The binder covers a patch of a bacterial TerD domain-containing protein where strands, loops and short helical stretches meet, mixing aromatic side chains with many acidic ones. All structures and binding effects described here are model predictions, not experimental findings.

Target sequence: METSHLNTEQIIIGLSWDPLVKPQLTDKIFTIFGQNKESFDLDLSCYIYGKDNSFLDYVSGMPGEMIDKSGSIRHSGDDRDGAGPDDDEQIKIDFIGLPEDVQNIIIVVEVASAHAFKDIFTPSARIVDVQASTLFFNENLKDEHNSDTSACVLGRLERTSENGDWTLHPIKSFLNHEYVEDWSEFLTEFLS

Starting binder: QVEQYKRRIARLERELRELRAGAKDPFSLEFIKARYKIMNKIRRTEYALDRAEEEERERRGQQ

Predicted structure:
């Protein structure tokens, strides 16, 4: 259990992968030489819950969903101008600006197409305080246990009642997203 | 198949536009939940469409 106390005002959740290019040689090895071919995208999102575990809001990369109600949670969207030198997609969270009733935030990664993590080149996720250069979480999203899955419930951010501080609870639950009818209801099982 | 999914997405996108046009407060919890439900249906249908299109490409790509 790698629970982390987040003594910081702001974090960045970063998602990184390489664009896929069709291999010139054989099988599953992708080459950079065949660039501008099909690319498989990952989607980063988070779901926001209140003290009674009710669904309050969510943030994703889709137009109209990139900023939460309070303006304190923001998705980088498709802006590739350097959502961090190592990340292709980010969600930034300003804990100070979050409304008092926000109690839990659950982070989800999905494969955006009809593919699986095995089809993504070097997929990884990290959670970091950029100002303090503290790496709270770094996860390889492709390994032997998740190769055929298409989604990962990455972790849960919890507001602790004692100081209004936040705690990161890694989850790393891999599943096939086609079995999830409604993320906002499914994720409540992780709020225990 | 592919055409069925495309028609469903078009209908859902129209429903989304109608929801936004009728919204009094785009930051109300009621609106956020309603928008999420429509967007979630679109996302799920897009996954199904992508799978259907990949299956058709594989059939044609029997090289």
């Amino acid at each position: 259990m790698e629970t982390s106390h987040l003594n910081t005002e702001q974090i960045i959740i970063g998602l990184s992968w390489d664009p896929l290019v069709k291999p010139q040689l054989t099988d599953k090895i992708f080459t950079i030489f065949g660039q501008n071919k099909e690319s498989f995208d990952l989607d980063l999102s988070c779901y926001i819950y209140g003290k009674d575990n009710s669904f309050l809001d969510y943030v994703s990369g889709m137009p109209g969903e990139m900023i939460d109600k309070s303006g304190s949670i923001r998705h980088s969207g498709d802006d590739r101008d350097g959502a961090g030198p190592d990340d292709d997609e980010q969600i930034k969270i300003d804990f100070i600006g979050l409304p008092e009733d926000v109690q839990n935030i659950i982070i989800v990664v999905e494969v955006a197409s009809a593919h699986a993590f095995k089809d993504i080149f070097t997929p990884s996720a990290r959670i970091v305080d950029v100002q303090a250069s503290t790496l709270f979480f770094n996860e390889n999203l492709k390994d032997e246990h998740n190769s055929d899955t298409s989604a990962c419930v990455l972790g849960r951010l919890e507001r602790t009642s004692e100081n209004g501080d936040w705690t990161l609870h890694p989850i790393k639950s891999f599943l096939n997203h086609e079995y999830v009818e409604d993320w906002s209801e499914f994720l409540t099982e992780f709020l225990s | 198949q592919v055409e069925q999914y495309k028609r469903r997405i078009a209908r859902l996108e129209r429903e989304l536009r109608e929801l936004r046009a009728g919204a009094k407060d785009p930051f109300s919890l009621e609106f956020i939940k309603a928008r999420y439900k429509i967007m979630n249906k679109i996302r799920r249908t897009e996954y199904a469409l992508d799978r259907a299109e990949e299956e058709e490409r594989e059939r044609r790509g029997q090289q």

The binder's second helix lies along this patch, running from target Phe55 and Lys69 at one end to Ser113 and Ala114 at the other. Every replacement below is made in the binder and judged against the working design, the best one so far.

## Mutant 1

Would you expect Arg35Gly with Arg44Tyr to loosen the binder's hold?

Result: Yes, the predicted hold loosens greatly. The two arginines hydrogen-bond to the backbones of target Gly64 and Val180, respectively. Without them no reliable binding arrangement emerges, though either replacement could be responsible.

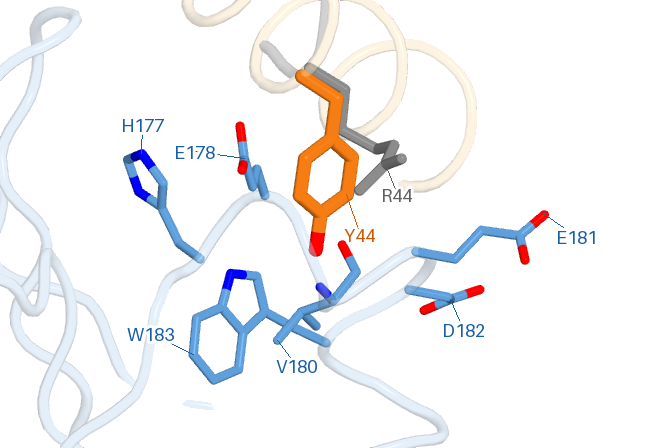
Arg44Tyr overlaid on the earlier pose near target Val180 and Glu181, with the old side chain gray, the new one orange and target residues blue. The close-ups each come from a single predicted structure, whose polar contacts are dashed; the text goes by what most predictions agree on, which may be fewer bonds.

## Mutant 2

Is the Phe27Asn mutant a weaker or stronger partner?

Result: Stronger, the prediction says, and it becomes the working design. Both side chains rest against target Lys69 from a binder loop, but a polar amide may suit that charged neighbour better. Elsewhere, binder Ile32 and Arg35 gain contacts with target Tyr58, and Arg20 hydrogen-bonds to the backbone of target Pro63.

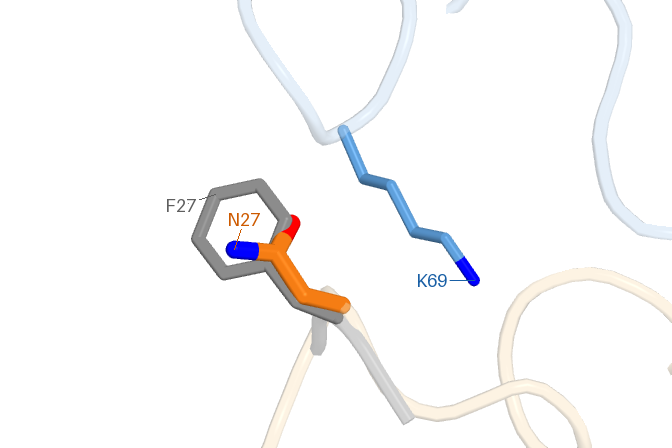
Phe27Asn beside target Lys69.

## Mutant 3

How does Arg20Tyr with Lys41Glu look for binding?

Result: Promising: predicted binding improves, and both replacements are kept. The contacts do not explain why. In the first helix, Tyr20 trades the bond to target Pro63 for a glancing touch on Gly64, while position 41 has no lasting contact either way. Binder Tyr36 even loses contacts with target Asp182 and Ser184.

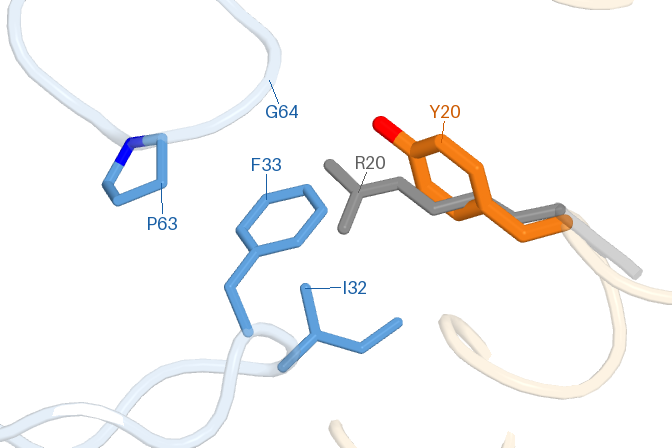
Arg20Tyr near target Pro63 and Gly64.

## Mutant 4

Does Lys24Thr favour binding or disfavour it?

Result: Neither, the model suggests, so Lys24 stays. This loop position makes no consistent contact with the target as lysine or threonine.

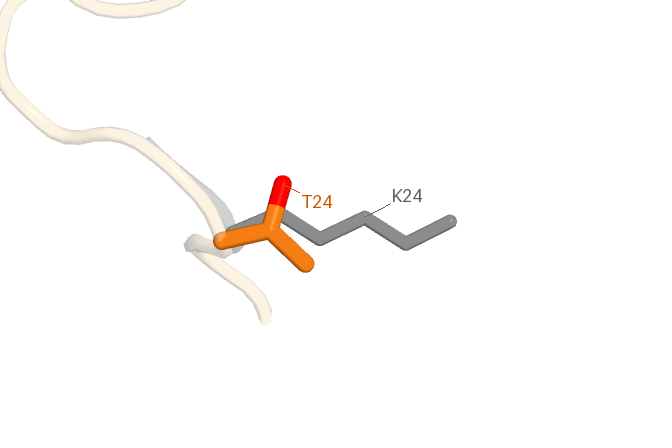
Lys24Thr, with no target residue close enough to draw.

## Mutant 5

Does Glu46Gln enhance affinity over the working design?

Result: No, computed affinity is comparable, so Glu46 stays. Unlike the glutamate, glutamine settles against target Lys28, and binder Arg43 gains a salt bridge to target Glu65. Added contacts need not bring a benefit.

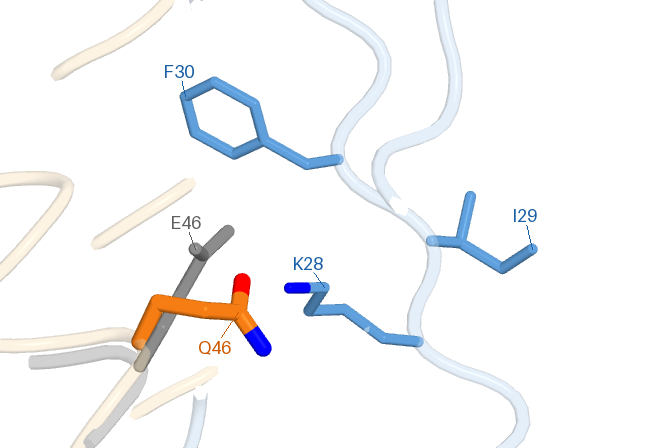
Glu46Gln near target Lys28, Ile29 and Phe30.

## Mutant 6

Would you expect Ile32Leu with Met39Leu to loosen the hold?

Result: Yes, the modelled hold is far looser. Binder Ile32 sits against target Asp57 and Tyr58, and Met39 against Met62 and Glu65. The mutant cannot be placed with confidence, suggesting that shape matters at one or both sites, since leucine is hydrophobic too.

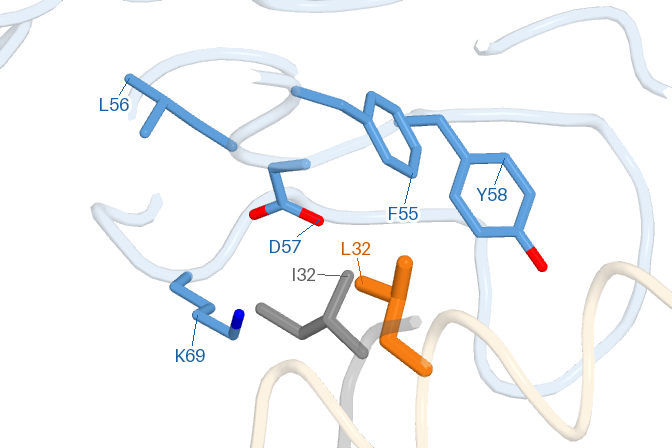
Ile32Leu near target Asp57 and Tyr58.

## Mutant 7

Do Ile32His, Arg44Tyr and Tyr47Ile make a weaker or stronger partner?

Result: Much weaker by prediction, with no dependable pose. Three contact sites change together: binder Ile32 on target Asp57 and Tyr58, Arg44 bonded to the backbone of target Glu178, and binder Tyr47 against Ser113, Ala114, His177 and Glu178. Their effects cannot be separated.

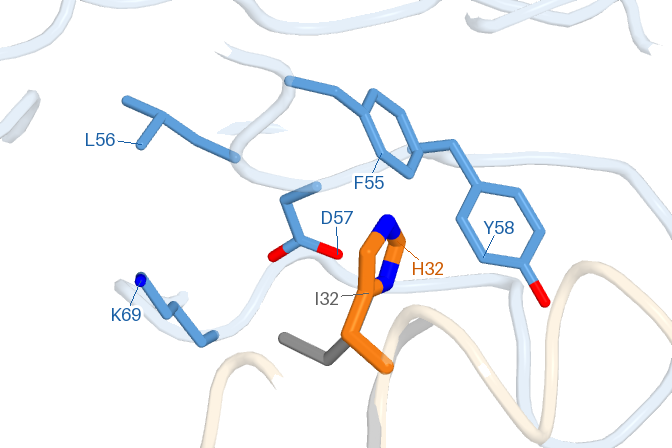
Ile32His overlaid on the earlier pose near target Asp57 and Tyr58.

## Mutant 8

How does Asn40Lys look for binding?

Result: Poor; predicted binding deteriorates. Asn40 hydrogen-bonds to the backbone of target Glu181, whereas lysine only grazes that loop, and binder Arg44 loses its backbone bond too. A short, well-placed amide seems more useful here than a positive charge.

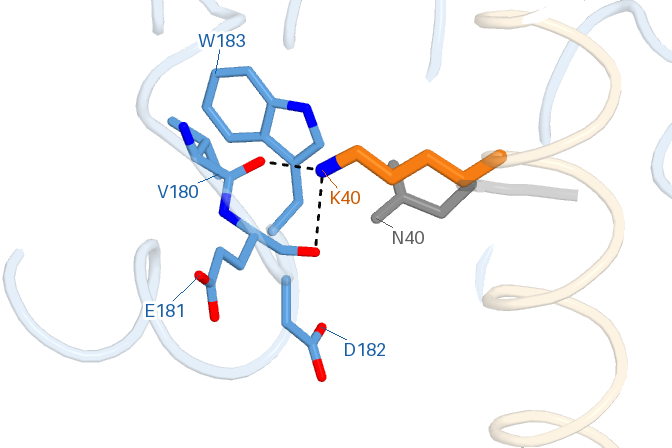
Asn40Lys beside target Val180, Glu181 and Asp182.

## Mutant 9

Does Glu13Ile with Tyr20His favour binding or disfavour it?

Result: The pair is predicted to disfavour it. Position 13 makes no lasting contact before or after, and histidine loses the tyrosine's faint touch on target Gly64. These small changes in the first helix leave the decline largely unexplained.

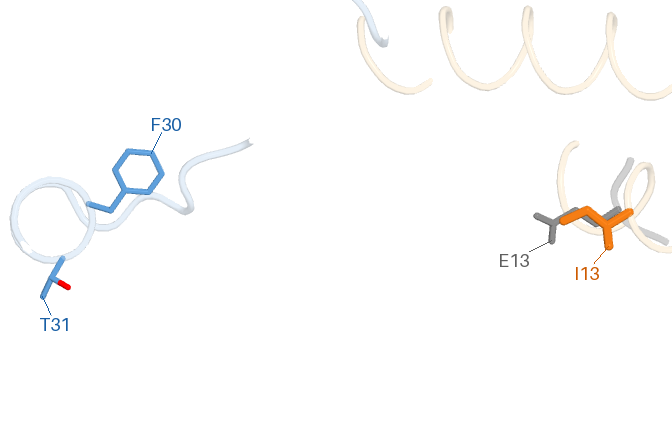
Glu13Ile near target Phe30 and Thr31.

## Mutant 10

Do Arg17Lys, Leu29Phe and Glu46Lys enhance affinity?

Result: No, computed affinity is greatly diminished. Positions 17 and 46 have no stable contacts in either form. Binder Leu29 nestles against target Leu56, but phenylalanine merely skims it, and binder Lys33 loses target Phe55. The bulkier ring may fit badly, though it is not tested alone.

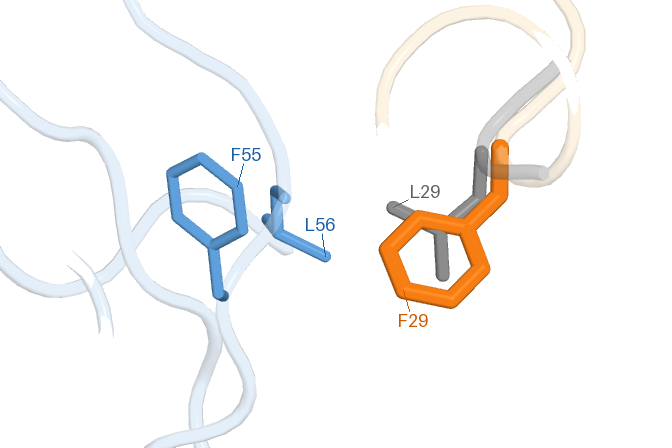
Leu29Phe beside target Phe55 and Leu56.

## Mutant 11

Would you expect Met39Gln, Arg44Lys and Asp50Ser to loosen the hold?

Result: Yes, it loosens in the model. Gln39 hydrogen-bonds to target Glu65 but gives up Met62, and Lys44 swaps a backbone bond for a salt bridge to target Glu181. Ser50 gains a bond to the backbone of target Ala114, yet the new polar contacts apparently fail to offset the losses.

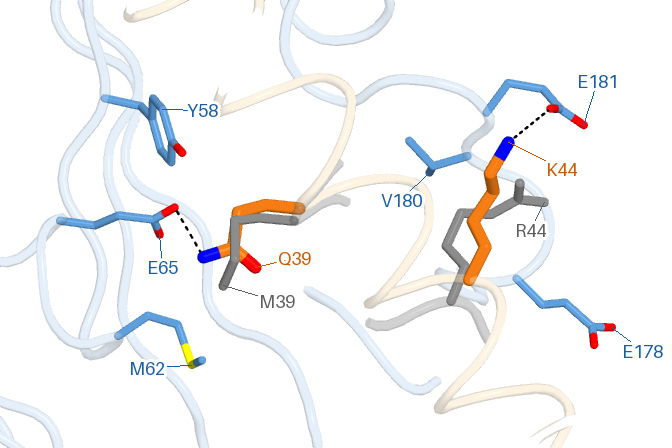
Met39Gln and Arg44Lys near target Met62, Glu65 and Glu181.

## Mutant 12

Do Tyr20Leu, Arg35Ser and Arg44Gln make a weaker or stronger partner?

Result: A far weaker one is predicted, and its placement is uncertain. Tyr20 has little contact to lose, but Arg35 bonds to target Tyr58 and Gly64, and Arg44 to Glu178. Shortening these two arginines is a plausible cause.

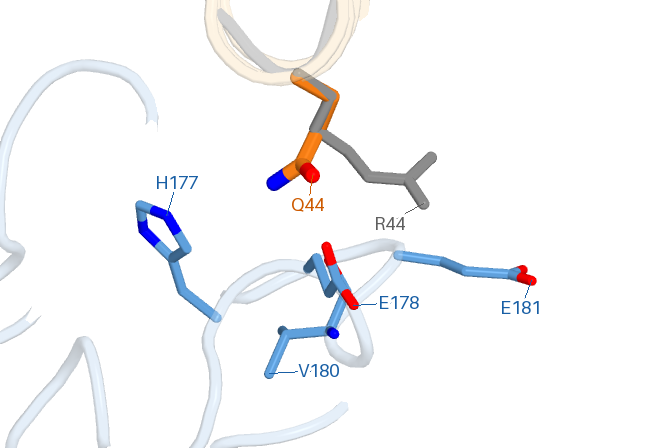
Arg44Gln overlaid on the earlier pose near target Glu178 and Glu181.

## Mutant 13

How does Ile32Thr look for binding?

Result: Poor; modelled binding declines. Threonine keeps the contacts with target Asp57 and Tyr58 and adds a hydrogen bond to Lys69. However, binder Asn27 loses Lys69 and Arg35 loses its bond to Tyr58. Isoleucine's larger hydrophobic side chain probably seats this region better.

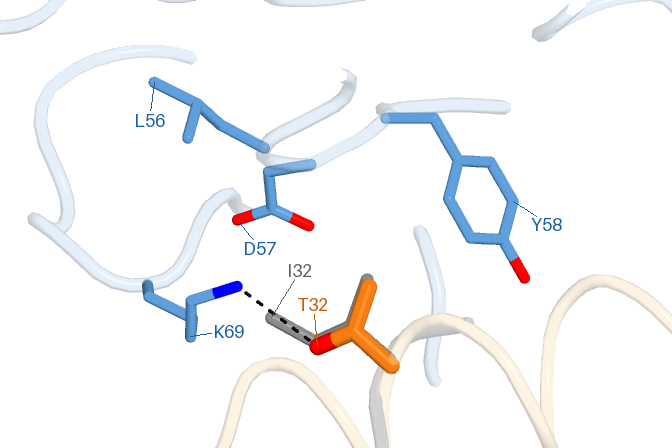
Ile32Thr among target Asp57, Tyr58 and Lys69.

## Mutant 14

Does Arg43Tyr favour binding or disfavour it?

Result: It strongly disfavours predicted binding, leaving no trustworthy pose. Binder Arg43 forms a salt bridge with target Glu110, which an uncharged ring cannot reproduce. That pairing looks like an anchor, although the ring's bulk may also interfere.

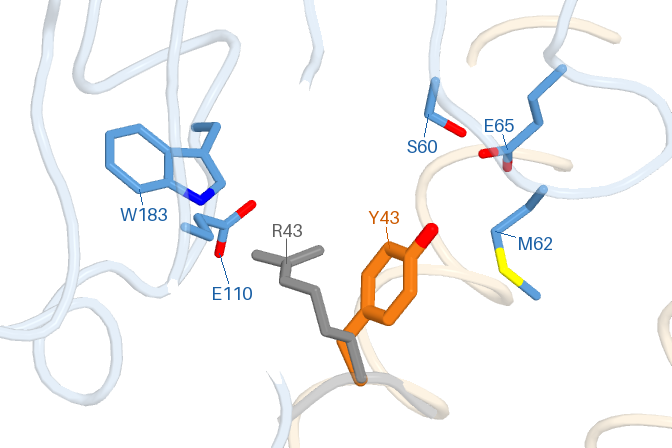
Arg43Tyr near target Glu65, Glu110 and Trp183.

## Mutant 15

Does Arg44Lys alone enhance affinity?

Result: No, expected affinity is diminished. Arginine lies against target Glu181 and bonds to the backbone of Glu178, while lysine only makes a salt bridge to Glu181. The charge is unchanged, so arginine's reach and broad hydrogen-bonding tip probably matter. This replacement could account for the decline in mutant 11.

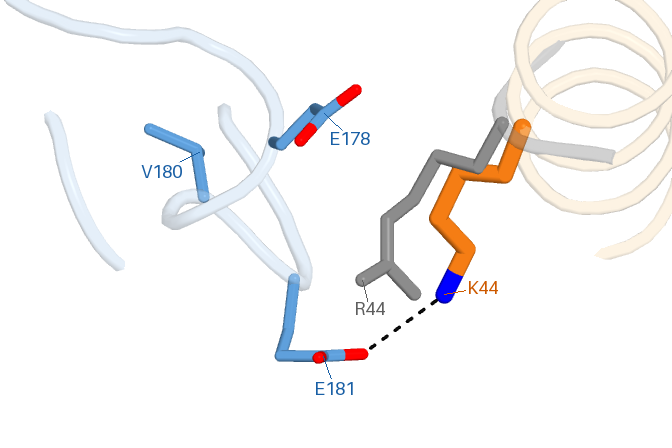
Arg44Lys beside target Glu178, Val180 and Glu181.

## Mutant 16

Would you expect Met39Lys, Arg43His and Asp50Phe to loosen the hold?

Result: Yes, the computed hold loosens sharply. Lys39 loses target Met62, and His43 offers Glu110 a hydrogen bond in place of the salt bridge. Phe50 adds packing along target Ser113 to His115. Losing Arg43 is a likely contributor, in keeping with mutant 14.

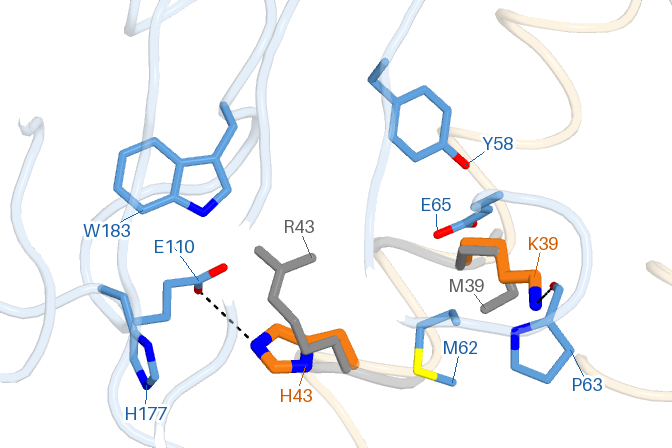
Met39Lys and Arg43His near target Met62, Glu65 and Glu110.

## Mutant 17

Do Tyr36Phe, Met39His and Arg44Lys make a weaker or stronger partner?

Result: Much weaker, according to the model. Phe36 still meets target Tyr47 and Tyr58, but without a hydroxyl it loses the bond to the backbone of Trp183. His39 keeps target Met62 and bonds to Glu65, and Lys44 again pairs with Glu181. The drop exceeds that of Arg44Lys alone, implicating one or both of the other replacements.

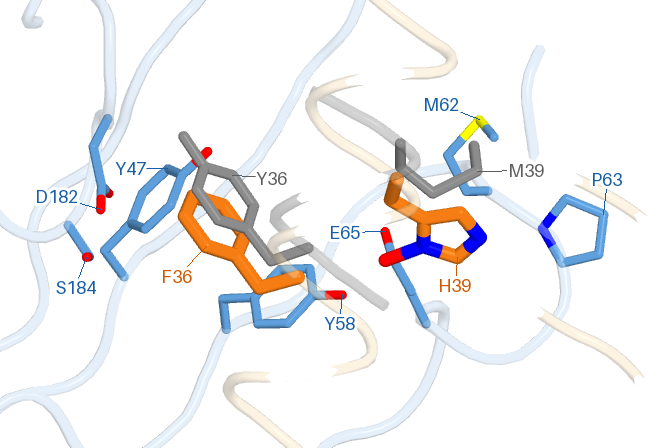
Tyr36Phe and Met39His near target Tyr47, Tyr58, Met62 and Glu65.

## Mutant 18

How do Met39Asn, Asp50Thr and Arg51Gly look for binding?

Result: Promising: predicted binding improves, and all three are kept. Asn39 retains target Met62 and Glu65 while adding a hydrogen bond to the latter. Where aspartate only brushes the target, Thr50 rests on Ser113 and bonds to the backbone of Ala114. Gly51 gives up a salt bridge to target Glu178, while binder Tyr47 gains bonds to Asp43 and Ala114. The helix may sit more snugly, but no single replacement can be credited.

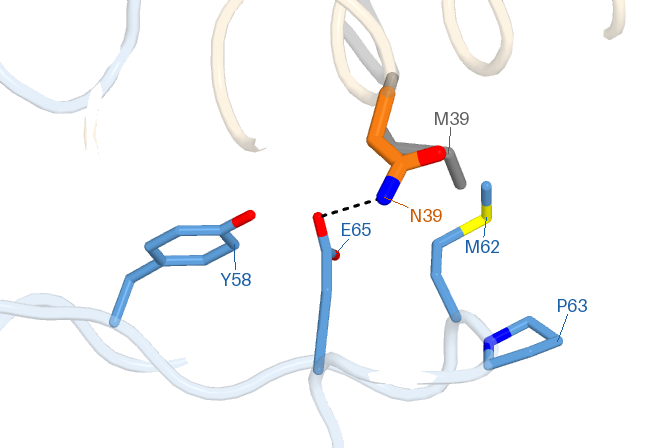
Met39Asn beside target Met62 and Glu65.

## What the target wants

Mutant 18 is the best design overall, with a confidently modelled interface and far better predicted binding than the start. It carries Arg20Tyr, Phe27Asn, Met39Asn, Lys41Glu, Asp50Thr and Arg51Gly.

Final binder: QVEQYKRRIARLERELRELYAGAKDPNSLEFIKARYKINNEIRRTEYALTGAEEEERERRGQQ

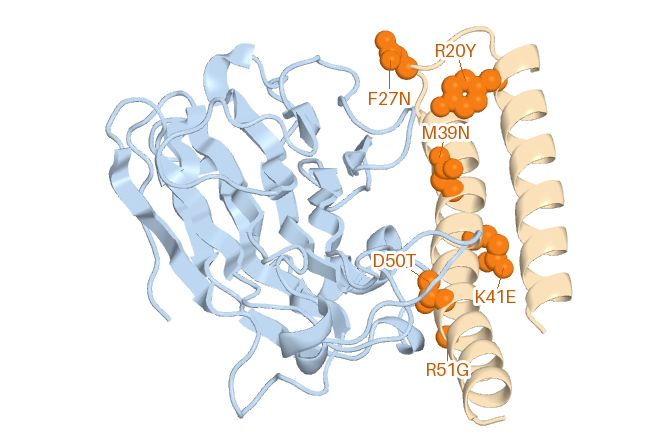
The final complex, with the target pale blue, the binder pale orange and side chains that differ from the start as orange spheres.

The predictions favour an interface carried by the binder's second helix. Single replacements give the clearest evidence: arginine at 43 for target Glu110, arginine at 44 and asparagine at 40 for the backbone around Glu181, and hydrophobic isoleucine at 32 against Asp57 and Tyr58. In the preceding loop, asparagine at 27 is preferred to phenylalanine beside target Lys69.

Combined replacements more tentatively support keeping binder Leu29, Arg35, Tyr36 and Tyr47, with compact polar side chains at 39 and 50 to bond to target Glu65 and Ala114. The predictions argue against an aromatic ring at 43, threonine at 32, and lysine at 40 or 44. Even on this acidic surface, positive charge appears to be no substitute for a side chain that fits and reaches the right hydrogen-bond partner.